Client: My target is pyridoxamine 5'-phosphate oxidase from Actinomycetes.

Target sequence: MTAAPQDIKARRVRFRRRDGRIGPFTGAQFDVEEFLARPLVGRIALTGPVIRPFWYIWEDESFWKLTGAWSILEQRLAQNPEFELVIDTCDLDTGETRQVIAHGKASVVPFDVPRGRRILTRYAGPHEDDWDARFQLRPDPSAFGTKLCKMTPDDIWTVDLTYRPAWPDRA

Starting minibinder sequence: SGYQEALRKQAERLIARAEELIAQAEEIVRKTGSETAKGLIKMLKMIQFNLYLMLYSVHEPINEEGLNKLEDWIEEIAEEIAKLQ

Computed backbone of the complex, before any changes:
Amino acid sequence: MTAAPQDIKARRVRFRRRDGRIGPFTGAQFDVEEFLARPLVGRIALTGPVIRPFWYIWEDESFWKLTGAWSILEQRLAQNPEFELVIDTCDLDTGETRQVIAHGKASVVPFDVPRGRRILTRYAGPHEDDWDARFQLRPDPSAFGTKLCKMTPDDIWTVDLTYRPAWPDRA
Amino acid sequence: SGYQEALRKQAERLIARAEELIAQAEEIVRKTGSETAKGLIKMLKMIQFNLYLMLYSVHEPINEEGLNKLEDWIEEIAEEIAKLQ
Repeated sequence: MTAAPQDIKARRVRFRRRDGRIGPFTGAQFDVEEFLARPLVGRIALTGPVIRPFWYIWEDESFWKLTGAWSILEQRLAQNPEFELVIDTCDLDTGETRQVIAHGKASVVPFDVPRGRRILTRYAGPHEDDWDARFQLRPDPSAFGTKLCKMTPDDIWTVDLTYRPAWPDRA
Repeated sequence: SGYQEALRKQAERLIARAEELIAQAEEIVRKTGSETAKGLIKMLKMIQFNLYLMLYSVHEPINEEGLNKLEDWIEEIAEEIAKLQ
């Protein structure tokens, strides 16, 4: 298997929070804002070992996910707020293999219906009335304990390991 | 633990209770078209989904505070359904 045209050692690029800001991502191997706009699956690591997949949105220089009564996430973060997450791609057709890795502190905050809707729209579809009833935000699910988890990075790393695939069905 | 197993059994009982209440509310909707009953069904399905997430999470202890909150809501909804009958 031949690596991509840049088959040198994979370069990782680090962006640290400075003066309350963690961007712009100038010098990243790809457009980070465009990457995070995609409805990918994140994986969050917490004190443990604990790792969980999640749906996310990148807003206000933080990652956001749903949490609530079904999870002990709030209790975990009260004991240790440190997190690391990865959002990555694995595209066997194109070889796209990219990572955004964030490390920082997380907290659970009151549910904000507009932000919750923006998260769910990315994954469930553009029209809330068509969603599975369990995802709809009418009535407001904060009554049943739904909240948001805000994951605020102290740093973000970007890695691009994109390669040229060699599947036998190519002409 | 044994206490965590008891919490899991409680969550299972609440799923079943929510299903019974949904059936009762669906009957009310069929007979009367009650918009209140339709809303209660939606709330019960949301609560039931939370209970399923709780039960089927791998290597995750049951959130007892969360379970108690969901149980309290199921019983409040049960009272509202009874008022519609």

Consultant: Every structure and outcome here is computed, so each verdict reflects a prediction and not a measurement.

Client: For the first round, is L70I in the binder likely to strengthen binding?

Consultant: No, it is predicted to weaken it greatly. L70, on binder helix 3, rests against target A69, whereas isoleucine finds no steady partner. Branching closer to the backbone may spoil the fit. Elsewhere, binder M46 loses target P139, and binder F49 loses target F135. The starting design remains our reference.

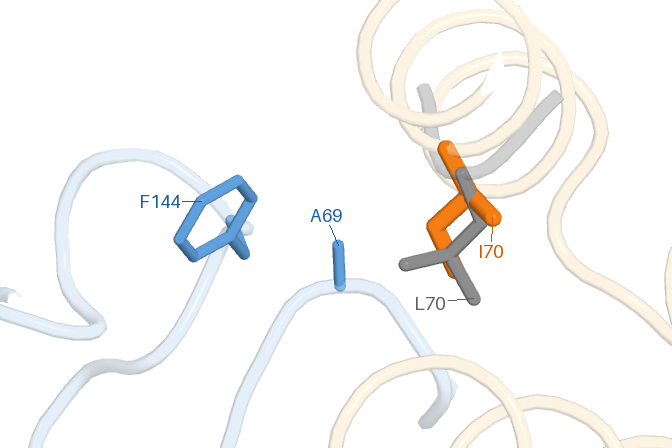
L70I beside target A69 and F144, with the old side chain gray, the new one orange and target residues blue. Here and below, any dashes link polar atoms that lie close in one sampled model; the discussion ignores those that don't recur across predictions.

Client: Describe how the M46W/K69L variant binds compared with the reference.

Consultant: It is expected to bind about as well, so neither replacement is kept. On helix 2, tryptophan retains methionine's contacts with target P141 and F144 and trades P139 for R134 and T146. On helix 3, leucine keeps lysine's contact with target F144 but loses G145. The larger ring appears to fit, with no net benefit from the pair.

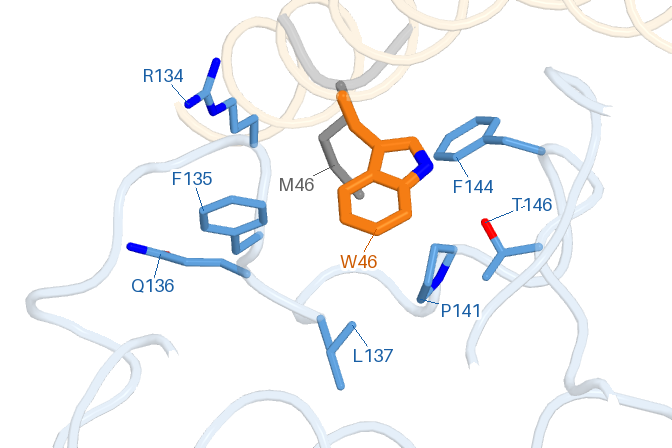
M46W among target R134, F135, P141, F144 and T146.

Client: Does L53Y/H59M make this a better or a worse binder?

Consultant: A far worse one, by prediction. In the reference, L53 on helix 2 lies against target W70, while binder loop residue H59 only grazes target R52 and R76. The variant cannot be placed reliably on the target. Tyrosine might crowd W70, but the two replacements cannot be judged separately.

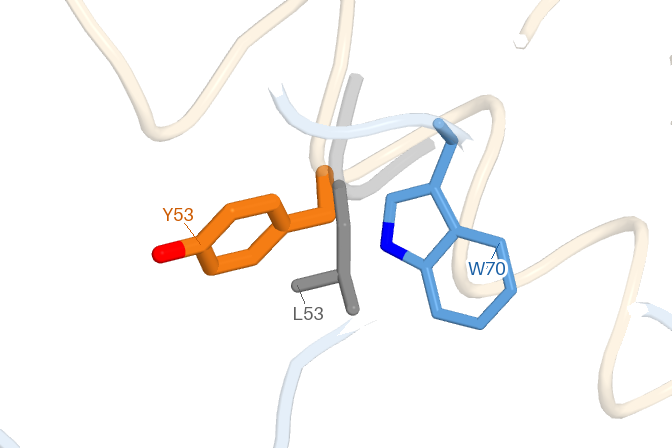
L53Y next to target W70.

Client: Should I prioritize F49Q when choosing which binders to make?

Consultant: No, deprioritize it; computed binding falls sharply. F49 on helix 2 leans on target R134 and F135, and with glutamine no dependable binding arrangement emerges. A polar amide is probably a poor substitute for that broad, nonpolar ring.

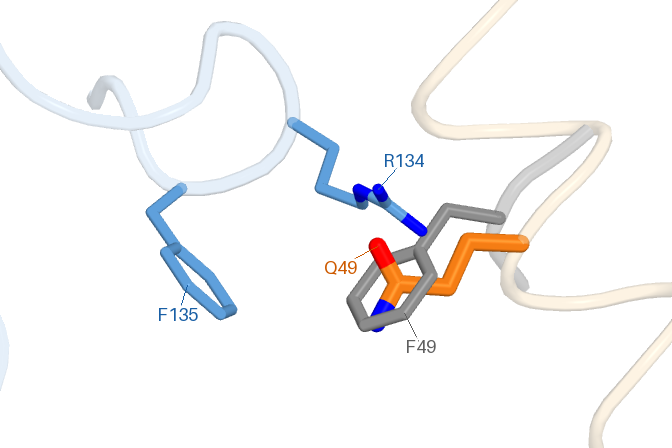
F49Q with target R134 and F135.

Client: G66A: good idea or bad idea for binding?

Consultant: Bad idea; modelled binding drops steeply. G66 on helix 3 just brushes target A69, and the alanine variant has no convincing docked position. There may be no room for even a methyl group, though so faint a contact does not establish that.

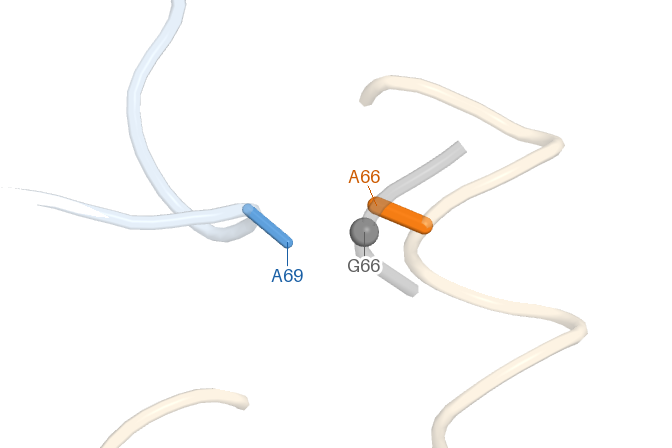
G66A near target A69.

Client: Evaluate the effect of K42Q on affinity.

Consultant: Predicted affinity decreases greatly. K42 on helix 2 lies against target P139. Glutamine instead meets target Q136 and hydrogen-bonds to the backbone of Q136 and R138. Other contacts form too, but binder M46, I47 and F49 lose target P139, F144 and F135, respectively. The new hydrogen bonds apparently do not repay the lost nonpolar packing.

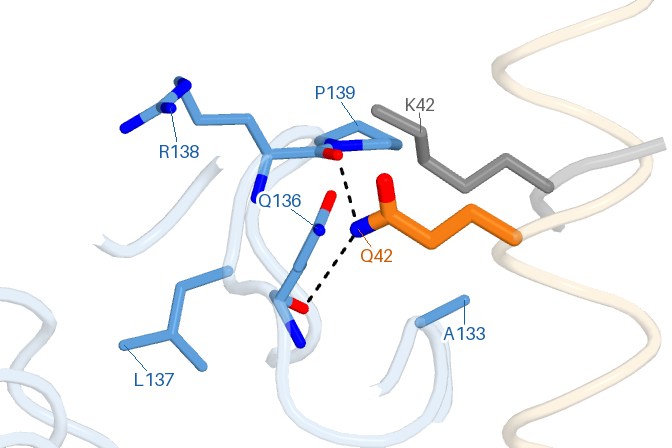
K42Q alongside target Q136, L137, R138 and P139.

Client: Is M54I likely to strengthen binding?

Consultant: Yes, the prediction is stronger binding, and this variant becomes the reference. Both side chains touch target W70 from helix 2, but the binder shifts. Its K45 and M46 reach target R138, its M43 and M46 leave target P139, and its F49 leaves target R134. The stiffer isoleucine may seat the helix better against the tryptophan ring.

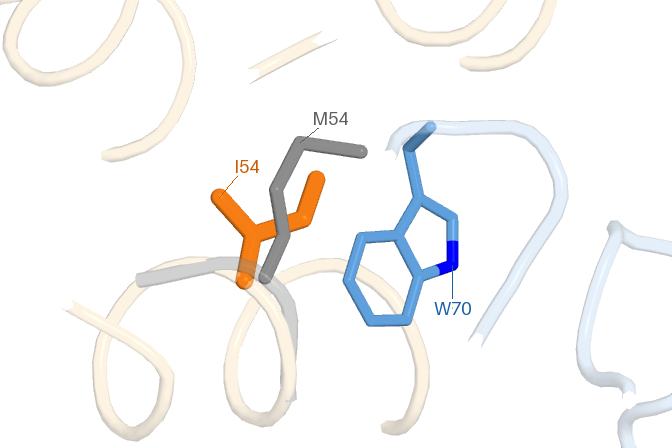
M54I at target W70, with the old binder overlaid on the new pose.

Client: How does F49P/N50E bind compared with this reference?

Consultant: Far more weakly, as modelled, with no trustworthy placement. In the reference, these helix 2 residues are deeply engaged. F49 nestles among target L120, F135, Q136, L137 and P141. N50 hydrogen-bonds to target W70 and T146, and to the backbone of P141, F144 and T146. Proline removes the ring and can kink a helix, while glutamate cannot donate hydrogen bonds as asparagine does. Either could be responsible.

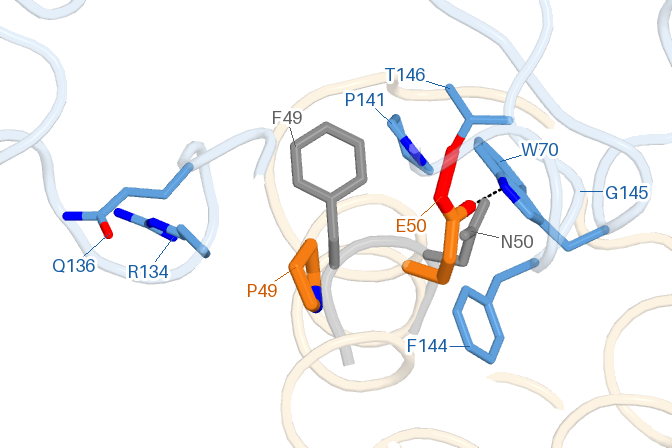
F49P/N50E among target W70, R134, Q136, P141, F144 and T146.

Client: Would K45N/I47V give a better or a worse binder?

Consultant: A much worse one, according to the prediction. Both sit on helix 2. K45 lies against target R138, close to a like charge, whereas asparagine only skims target P139. Valine still touches target F144, as isoleucine does. Shorter side chains may loosen the packing enough to outweigh any relief from repulsion, but the contacts do not clearly explain so large a loss.

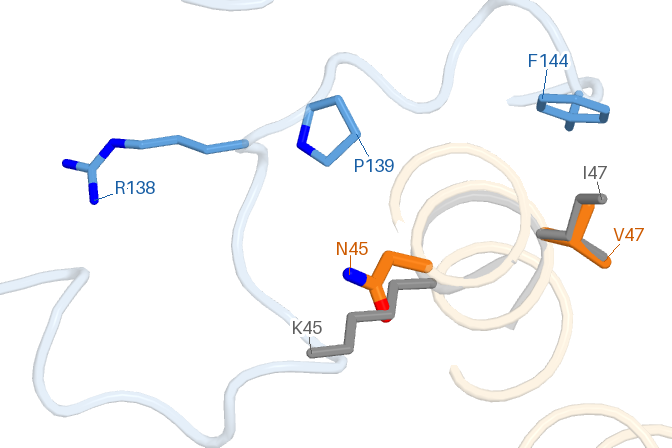
K45N/I47V with target R138, P139 and F144.

Client: Should I prioritize F49R?

Consultant: No; expected binding falls heavily, and the complex becomes uncertain. Arginine puts a charge where binder F49 meets the largely nonpolar pocket of target L120, F135, L137 and P141. Together with the glutamine round, this suggests that the position needs a hydrophobic side chain, and that bulk alone is insufficient.

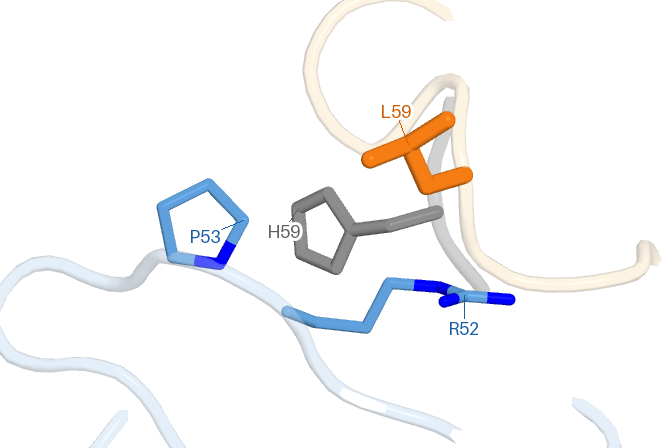
F49R amid target R134, F135, Q136, L137 and P141.

Client: And M43V/N50M, good idea or bad?

Consultant: Bad idea; predicted binding drops a long way, leaving no reliable arrangement to inspect. On helix 2, valine shortens M43, which touches target F144. Methionine cannot reproduce the hydrogen bonds from N50 to target W70, T146 and the nearby backbone. I suspect that loss, although neither round involving N50 changes it alone.

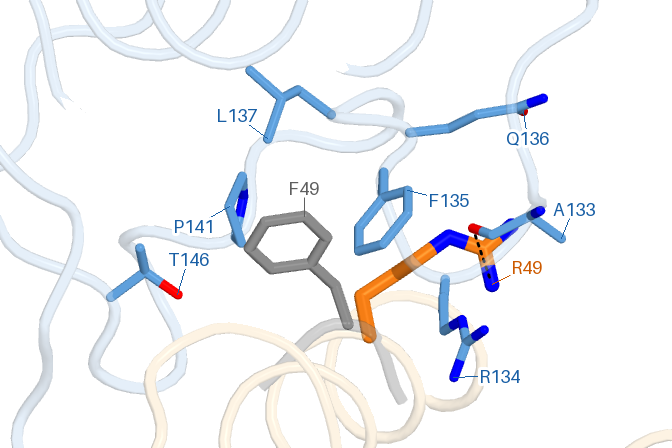
N50M surrounded by target W70, P141, F144, G145 and T146.

Client: Evaluate what M46A does to affinity.

Consultant: It has no discernible effect on computed affinity, so the reference keeps methionine. Alanine still touches target P141 and F144, while giving up R138 and D140. Binder K45 also leaves target R138, and binder K42 gains target P139. Along with the earlier tryptophan variant, this suggests that position 46 tolerates very different sizes.

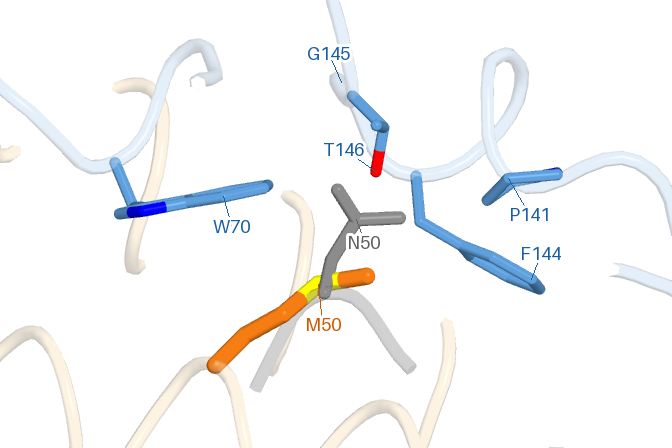
M46A beside target R138, P139, D140, P141 and F144.

Client: Is I15L/Y52A likely to strengthen binding?

Consultant: Yes, it is predicted to, and both replacements join M54I in the reference. On helix 1, I15 has no steady target contact, and leucine only grazes target R134. On helix 2, Y52 rests on target R134, whereas alanine meets F135. Binder Q48, L53 and V58 gain target R134, F135 and W70, respectively, though binder Y56 loses its hydrogen bond to R134. Removing the bulky tyrosine may let the helix settle closer, but neither replacement can take sole credit.

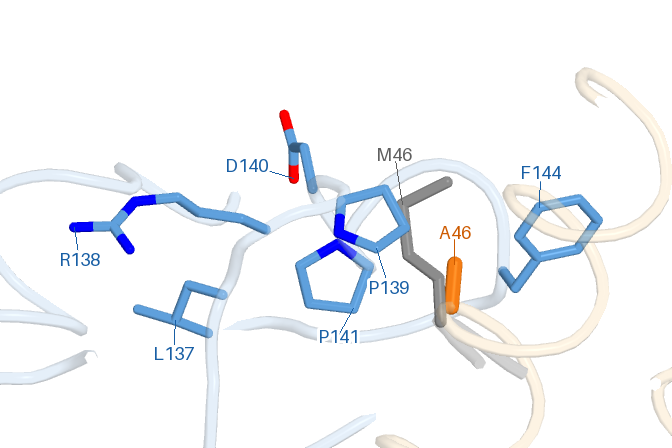

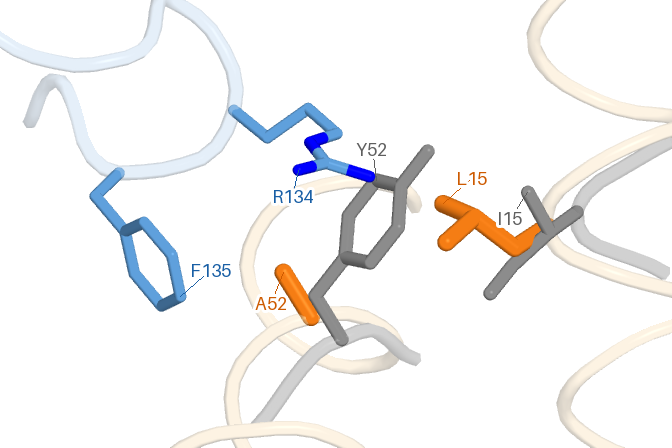

I15L/Y52A near target R134 and F135.

Client: Describe how A52D binds compared with that reference.

Consultant: It is predicted to bind far more weakly, so alanine stays. Binder A52 sits against the ring of target F135, and the aspartate variant finds no credible placement. Burying a carboxylate there probably costs it favorable contact with water, and aspartate also suits a helix less well.

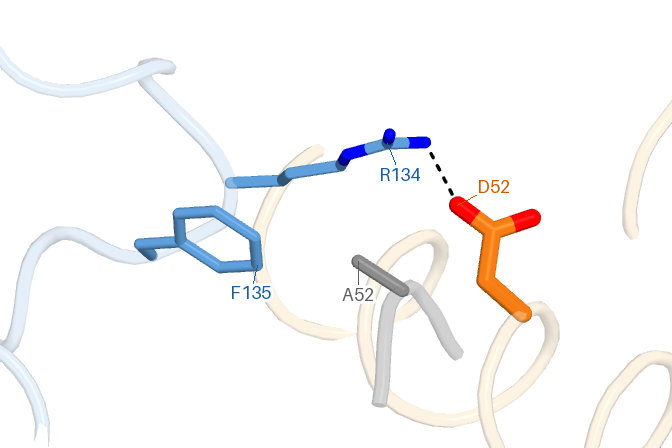
A52D next to target R134 and F135.

Client: Which design ranks best overall?

Consultant: The I15L/Y52A/M54I variant, which has a confidently modelled interface and is predicted to bind far better than the start.

Its sequence: SGYQEALRKQAERLLARAEELIAQAEEIVRKTGSETAKGLIKMLKMIQFNLALILYSVHEPINEEGLNKLEDWIEEIAEEIAKLQ

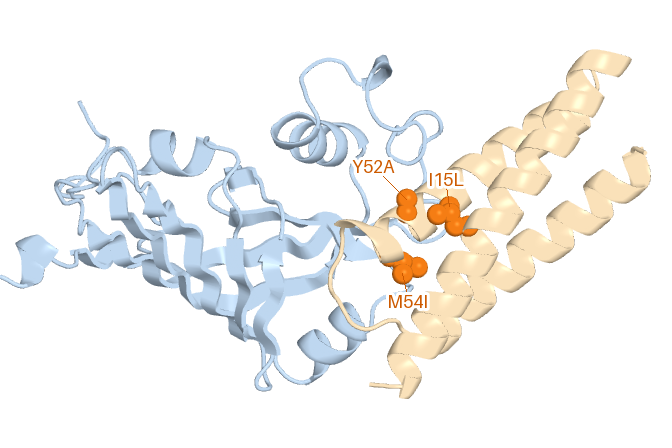
The whole complex, with the target pale blue, the binder pale orange and side chains that differ from the start as orange spheres.

Client: What does this target want from a binder?

Consultant: The predictions favor a mostly nonpolar face on helix 2, laid against target W70, F135, P141 and F144. Binder F49 supplies an aromatic ring for the pocket around target L120 and L137, and binder N50 supplies a small amide for hydrogen bonds to target W70, T146 and the loop backbone. Binder L53 and I54 cover target W70, with isoleucine preferred over methionine at 54. A small alanine at binder position 52, introduced together with L15, suits target F135.

Around that core, binder M43, I47, L70 and W73 gather on target F144, while the binder loop hydrogen-bonds to target R52, W70, I72 and Q75. On the binder, the predictions favor keeping K42, G66 and L70, and leave latitude at 46. They argue against polar or charged side chains at 49, an acid at 52, and trading nonpolar packing for extra hydrogen bonds.